The starting design was a nanobody directed at a bacterial phage-related protein. Every structure and every effect described here came from computational prediction rather than measurement.

Target sequence: MNRDIEYIAYQGEKFTIEWYFDEKKHSQSQEYYYSLNKDERIQLLKLLKRMGDAGIIHDKTKFRHEGDKIYAFKPKPDRFLCFFFEDRKIILTNAFRKKQDKLPLTEKEKALKVMDQYTSRVKTGDYYD

Starting nanobody: EVQLVESGGGLVQPGGSLRLSCAASGFTFSDYTMGWFRQAPGQEREFVALILWIANITDYEDSAKGRFTISRDNAKNTVYLQMNSLKPEDTGVYFCAASDDMYPTENDDLYWGQGTQVTVSS

Predicted complex (target, then binder):
């Protein structure tokens, strides 16, 4: 059962976009996605497809740098935080509903922690096995 | 302080080539998208080309495709625009731009260079 995790959210020509799974095999971003209704899920998937295939989203209301190498997909009213890894991957860290225009510090701290954890686990070979 | 310094402009005949350079300082160059814009007299500044900080992903305005090549050298903090098959309509001031977001637009919080003149005339 170690290899039943569905890491891939979208596999495009420019980027593979993945859900992050912790050591307990939970993905907050994937669970959040499945909690959305059909129309809301489709809005995220359109952005993932555009980014994965084209590698660029020109509209900053849809995709934006949040500082410290953290980016956000912005299918209103939700945000899916992410980071880029090794030129070809985007890792979705955590998701939340935006209450105000600014990014809550606690959500950015969660994304930064995931970035550190993912990078460390991949470097030691402990993530995809 | 952030500085972007363009060079390499000049006068060239139609069909000729020029290579623009933009030397950057004051920020972590490898974390920024770099781009080129141009401005003809009496017109607004137009996007020409960009290169992302990651994956060597580039994008060009339609008339530049196949003729212009943007590249970057992170060791030298420099972005380049190789312009081939130049046409009179390429005439204008070329500005280097830097953005910590994926896509630099003219009205964003960008860093800009001073510009370098490119004139394509017979």

Numbering runs sequentially along each chain, not by an antibody scheme, and all mutations were in the binder.

The nanobody met the target with two loops. In CDR2, Leu50 rested on target Ile56, and Trp53 on target Tyr71 and Phe84. Binder Ile54 and Ile57 both touched target Phe15, while Asp59 hydrogen-bonded to target His58. In CDR3, Met102 sat among target Met51, Ile56, Phe63 and Phe84. Around it, binder Asp100 and Asp101 engaged target His65, Tyr103 lay against target His58, and Asp108 formed a salt bridge with target Lys60.

## Variant 1: Tyr103Arg

Tyr103Arg in CDR3 sharply decreased predicted affinity relative to the starting design, which remained the baseline. The tyrosine had lain against target His58, whereas the arginine variant could not be placed reliably on the target. A flat aromatic ring probably suited the histidine better than a flexible, positively charged chain did.

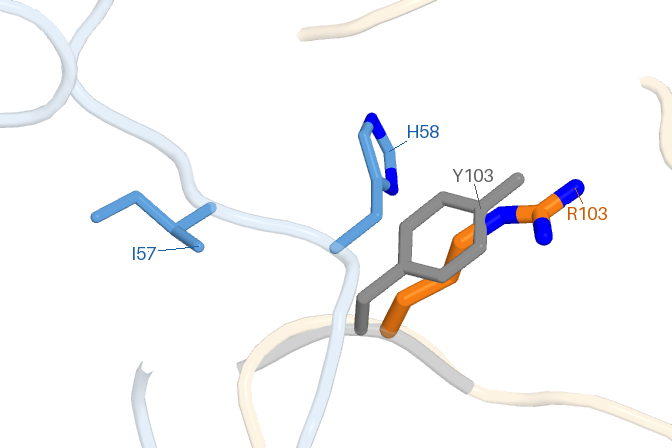
Tyr103Arg near target Ile57 and His58, with the old side chain in gray, the new one in orange and target residues in blue. Only one of the repeated predictions is pictured each time, with dashes for its possible hydrogen bonds; the discussion ignores those that don't recur across predictions.

## Variant 2: Asp100Arg and Met102Ile

Together, Asp100Arg and Met102Ile made a far poorer predicted binder, and the pair was dropped. Binder Asp100 had touched target His65 and hydrogen-bonded to it through its own backbone, while Met102 had occupied the target's hydrophobic cluster. No dependable complex emerged afterward. The shorter, branched isoleucine may have fitted badly, but the two CDR3 mutations could not be judged separately here.

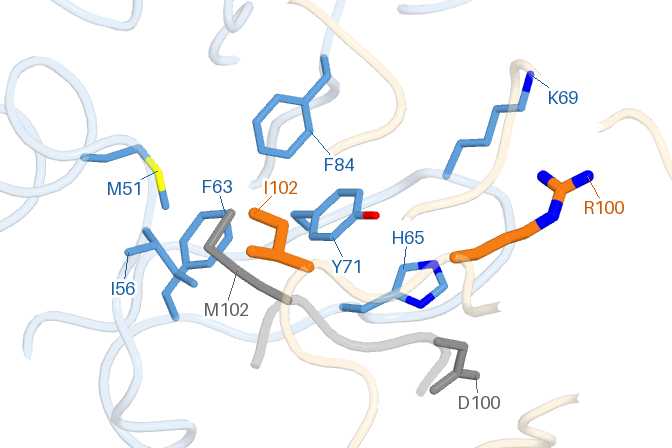
Met102Ile and Asp100Arg, with target Met51, Ile56, Phe63, His65 and Phe84.

## Variant 3: Leu110Asp

Leu110Asp brought a large predicted gain and became the baseline. The CDR3 leucine had made no consistent contact, but the aspartate formed a salt bridge with target Lys60. Elsewhere, binder Leu50 gained contact with target His58 and Leu52 with target Ile56, and the hydrogen bond to target His65 moved from the backbone of binder Asp100 to its side chain. Extra negative charge beside the lysine plausibly helped both loops settle.

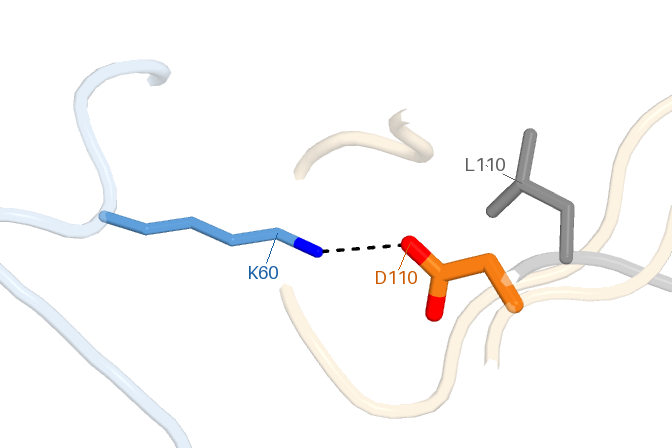
Leu110Asp and target Lys60.

## Variant 4: Asp101Gln and Asn107Asp

Predicted affinity increased with Asp101Gln and Asn107Asp, and both CDR3 mutations were carried forward. Gln101 kept the hydrogen bond to the backbone of target His65, but gave up the aspartate's salt bridge with target Lys60 and its contact with target Arg64. Asp107 paired with that lysine, where the asparagine had lacked a steady partner. Binder Ala55 also reached target Phe15. The acid may have been better placed at position 107, although neither mutation was tested alone.

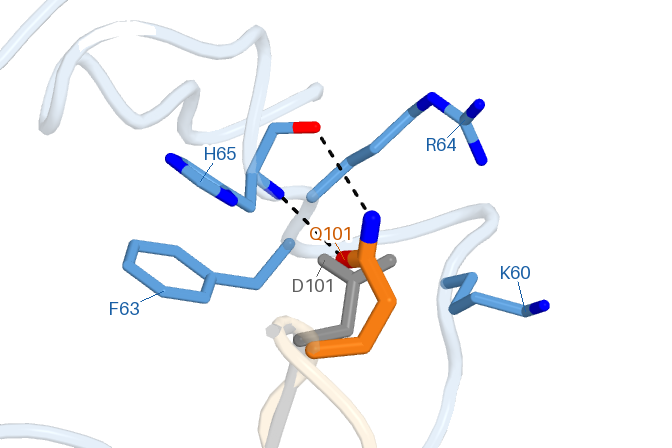
Asp101Gln beside target Lys60, Phe63, Arg64 and His65.

## Variant 5: Asp100Arg

On its own, Asp100Arg gave a better predicted binder and joined the baseline. Like the aspartate, the arginine touched and hydrogen-bonded to target His65, but it also bonded to the backbone of target Asp68. That longer reach apparently outweighed the contacts with target Lys60 lost by binder Gln101 and Thr105. The result cast suspicion on Met102Ile in variant 2, though the surrounding sequence had changed since then.

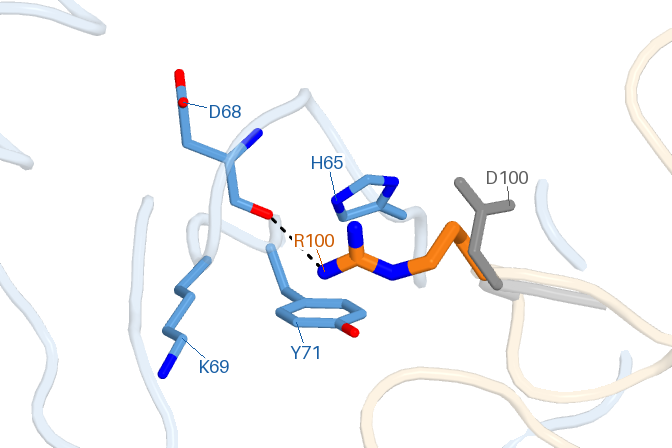
Asp100Arg with target His65, Asp68, Lys69 and Tyr71.

## Variant 6: Asp107Trp

Asp107Trp caused a large predicted loss and was not kept. It removed a CDR3 salt bridge with target Lys60, and the model found no convincing arrangement for the complex. A bulky, neutral ring cannot supply the same charge pairing, and it may also have crowded the loop.

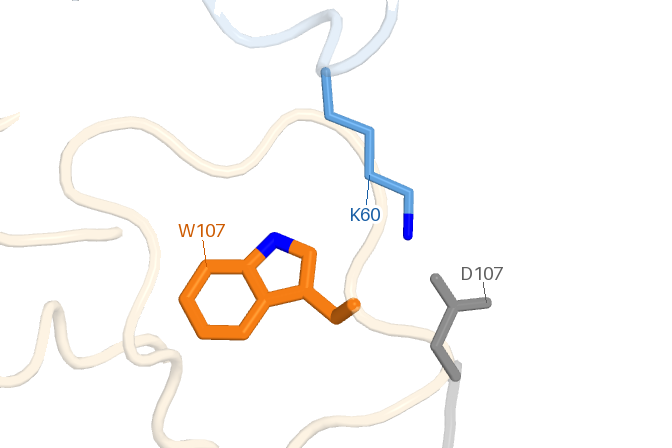
Asp107Trp near target Lys60, with the variant laid onto the baseline's pose.

## Variant 7: Met102Trp

With Met102Trp, the nanobody was far less likely to bind, by the model, so methionine stayed. In the baseline it contacted target Met51, Ile56, Ile57, Phe63 and Phe84, while the tryptophan variant had no trustworthy placement. Both residues are hydrophobic, which suggested a problem of shape: a slender, flexible chain can fit where a rigid double ring cannot.

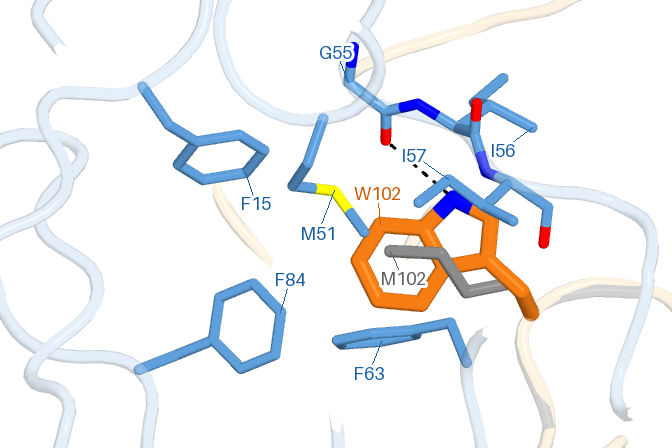
Met102Trp among target Phe15, Met51, Ile56, Ile57, Phe63 and Phe84.

## Variant 8: Gln101Phe

Gln101Phe decreased predicted affinity steeply, leaving the baseline unchanged. The glutamine had lain along target Arg64 and His65 and hydrogen-bonded to the backbone of that strand. Phenylalanine has no side-chain group able to make such a bond. This was a possible cause, but the variant's pose was too uncertain to confirm it.

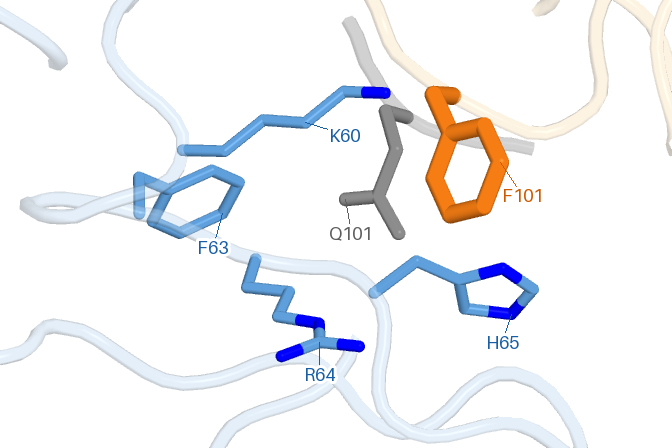
Gln101Phe beside target Lys60, Phe63, Arg64 and His65.

## Variant 9: Asp59Tyr

Asp59Tyr in CDR2 produced a poorer predicted binder and was set aside. The aspartate's hydrogen bond to target His58 gave way to bonds with the backbone of target Ala54 and Gly55, plus packing against target Gly55 and Ile56. However, binder Leu50 and Leu52 both lost target Ile56, and binder Ile54 lost target Asp87. The larger ring seemed to win its contacts at the expense of its neighbors.

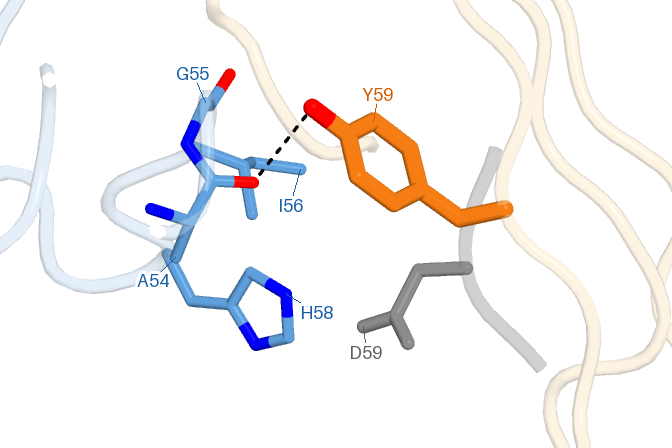
Asp59Tyr with target Ala54, Gly55, Ile56 and His58.

## Variant 10: Trp53Arg and Gln101Asp

Combining Trp53Arg with Gln101Asp led to a large predicted loss, and neither was retained. In CDR2, arginine replaced the tryptophan's packing against target Tyr71 and Phe84 with a hydrogen bond to the tyrosine. In CDR3, Asp101 formed salt bridges with target Lys60 and Arg64, while binder Asp107 lost its own bridge to the lysine. Lost aromatic packing and competition between the acids could each have contributed.

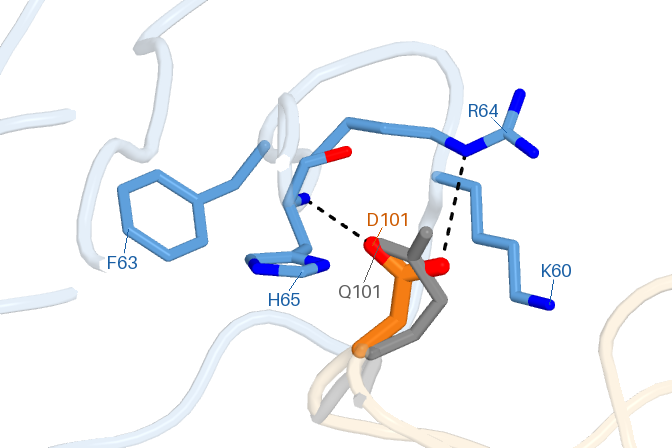
Gln101Asp beside target Lys60, Phe63, Arg64 and His65.

## Variant 11: Trp53Tyr

Trp53Tyr made a much poorer predicted binder, so the baseline kept tryptophan. Tyrosine still lay against target Tyr71 and added a hydrogen bond to it, but no longer reached target Phe84. Binder Met102 also lost that phenylalanine, and binder Ile54 and Ala55 each shed a contact. As with arginine, a bond to the target tyrosine appeared to be no substitute for a ring system broad enough to span both aromatics.

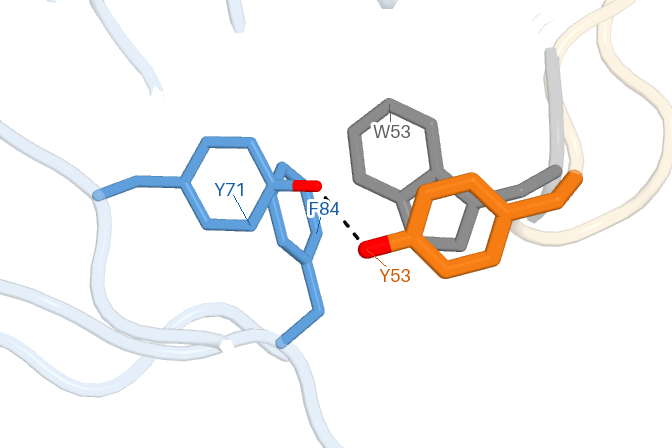
Trp53Tyr with target Tyr71 and Phe84.

## Variant 12: Leu50Asn

Predicted affinity decreased with Leu50Asn, which was not carried forward. The CDR2 leucine had rested on target Ile56, whereas asparagine only grazed it, and binder Ala55 lost contact with target Phe15. A polar amide was probably a poor partner for the isoleucine's hydrocarbon surface.

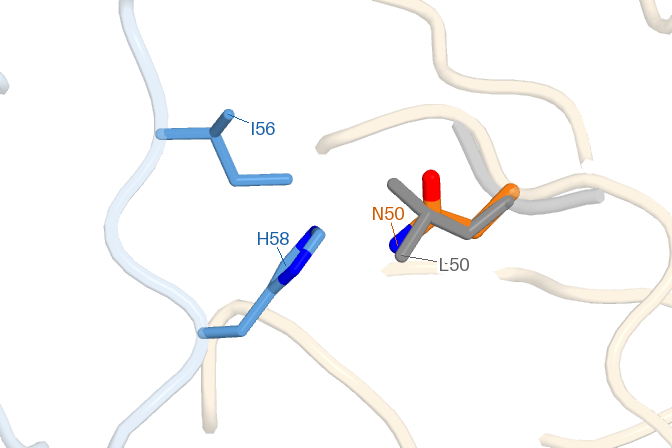
Leu50Asn near target Ile56 and His58.

## Variant 13: Gln101Leu

Gln101Leu left the nanobody much less likely to bind, by the model, and glutamine remained. No reliable complex replaced the one in which it had touched target Arg64 and bonded to the backbone of target His65. Leucine is close to glutamine in size, so this result and the phenylalanine variant pointed to a need for polarity. Both aspartate and glutamine had made the backbone bond.

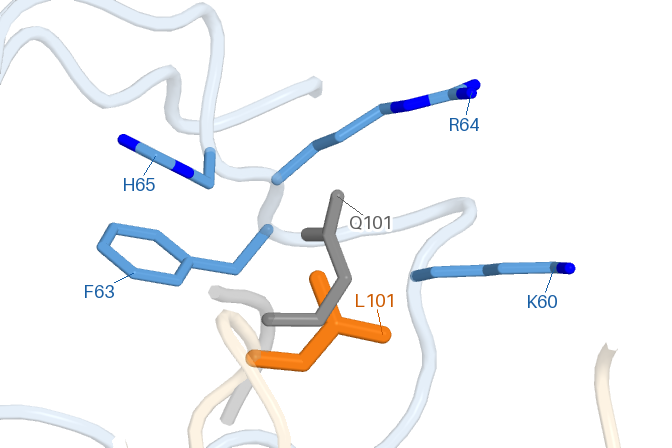
Gln101Leu beside target Lys60, Phe63, Arg64 and His65.

## Variant 14: Arg100Asp and Met102Ala

Arg100Asp with Met102Ala was a heavy predicted loss, and the baseline stood. Binder Arg100 had bonded to target His65 and Asp68, and Met102 had filled the target's hydrophobic cluster. The variant's placement was uncertain. Aspartate had already ranked below arginine at position 100, and alanine probably left a cavity, but the share due to each was unresolved.

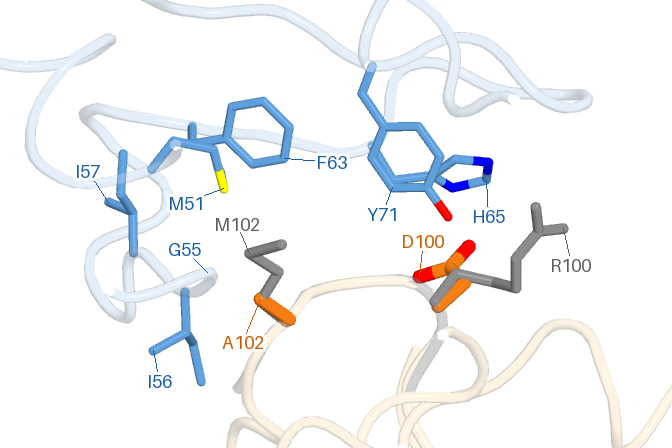
Met102Ala and Arg100Asp laid onto the baseline's pose, with target Met51, Ile56, Ile57, Phe63 and His65.

## Variant 15: Ala55Gly

Ala55Gly in CDR2 yielded a poorer predicted binder and was dropped. Alanine had contacted target Phe15 and Asp87, while glycine merely brushed the latter. Binder Arg100 also lost its bond to the backbone of target Asp68. Removing the methyl group likely cost packing and may have loosened the loop.

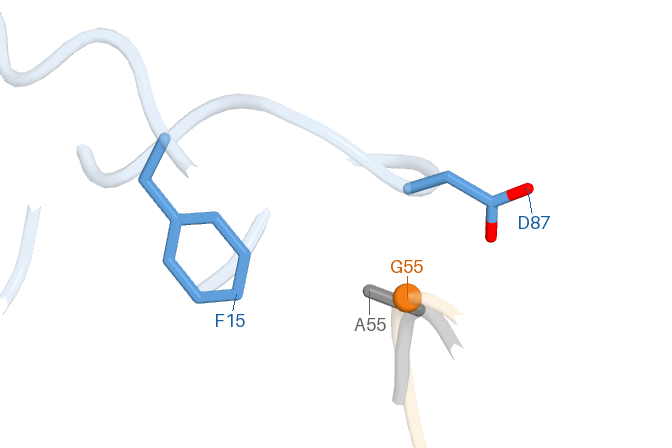
Ala55Gly with target Phe15 and Asp87.

## Variant 16: Ile54Lys

Ile54Lys greatly decreased predicted affinity and was not adopted. The CDR2 isoleucine had sat against target Phe84 and Asp87, but lysine made only glancing contact with target Glu86 and Asp87. Despite those nearby acids, no salt bridge formed, so the mutation apparently surrendered hydrophobic packing for little return.

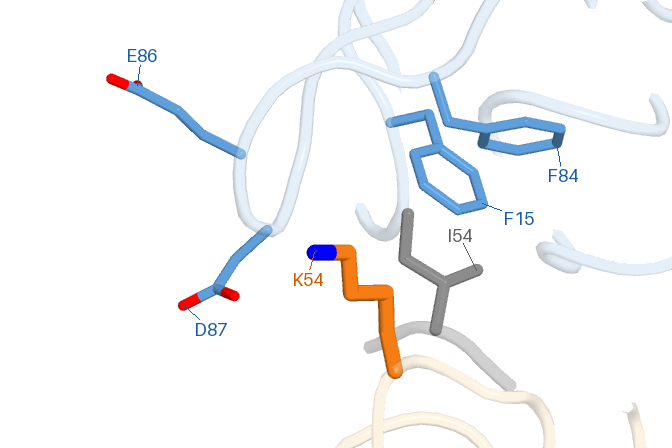
Ile54Lys near target Phe15, Phe84, Glu86 and Asp87.

## The best design and what the target favored

Variant 5 ranked highest, carrying Asp100Arg, Asp101Gln, Asn107Asp and Leu110Asp. It was a far better predicted binder than the starting design, with a confidently modelled interface.

Final sequence: EVQLVESGGGLVQPGGSLRLSCAASGFTFSDYTMGWFRQAPGQEREFVALILWIANITDYEDSAKGRFTISRDNAKNTVYLQMNSLKPEDTGVYFCAASRQMYPTEDDDDYWGQGTQVTVSS

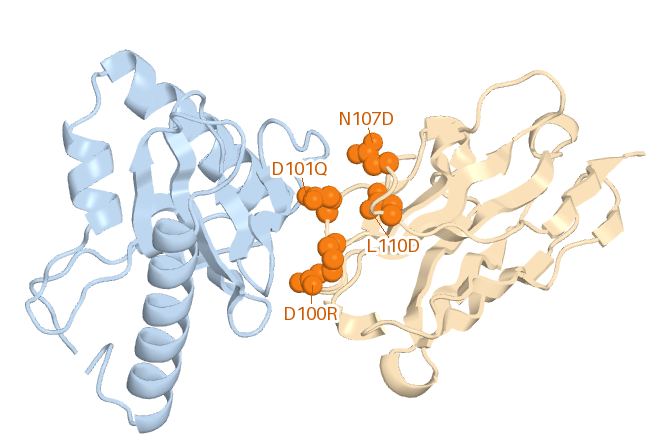
The whole final complex, with the target in pale blue, the binder in pale orange and side chains that differ from the start as orange spheres.

The predictions favored a closely fitted hydrophobic center. In the binder, that meant flexible Met102 in the target's nonpolar cluster, broad Trp53 across target Tyr71 and Phe84, and nonpolar Leu50, Ile54 and Ala55 alongside. Target His58 was best served by binder Tyr103 and Asp59, one packing and the other hydrogen-bonding.

Around that center, the model preferred a long hydrogen-bond donor at binder position 100, reaching the backbone of target Asp68, and a polar residue at 101 for the backbone of target His65. It also favored CDR3 acids near target Lys60. Binder Asp110 gave a large predicted gain on its own, although Asp107 held the salt bridge in the final complex.

The predictions argued against charged or polar replacements in the hydrophobic patch, extra bulk at binder positions 59, 102 and 107, smaller residues at 53 and 55, and nonpolar ones at 101. New hydrogen bonds did not pay when they came at the cost of the central packing.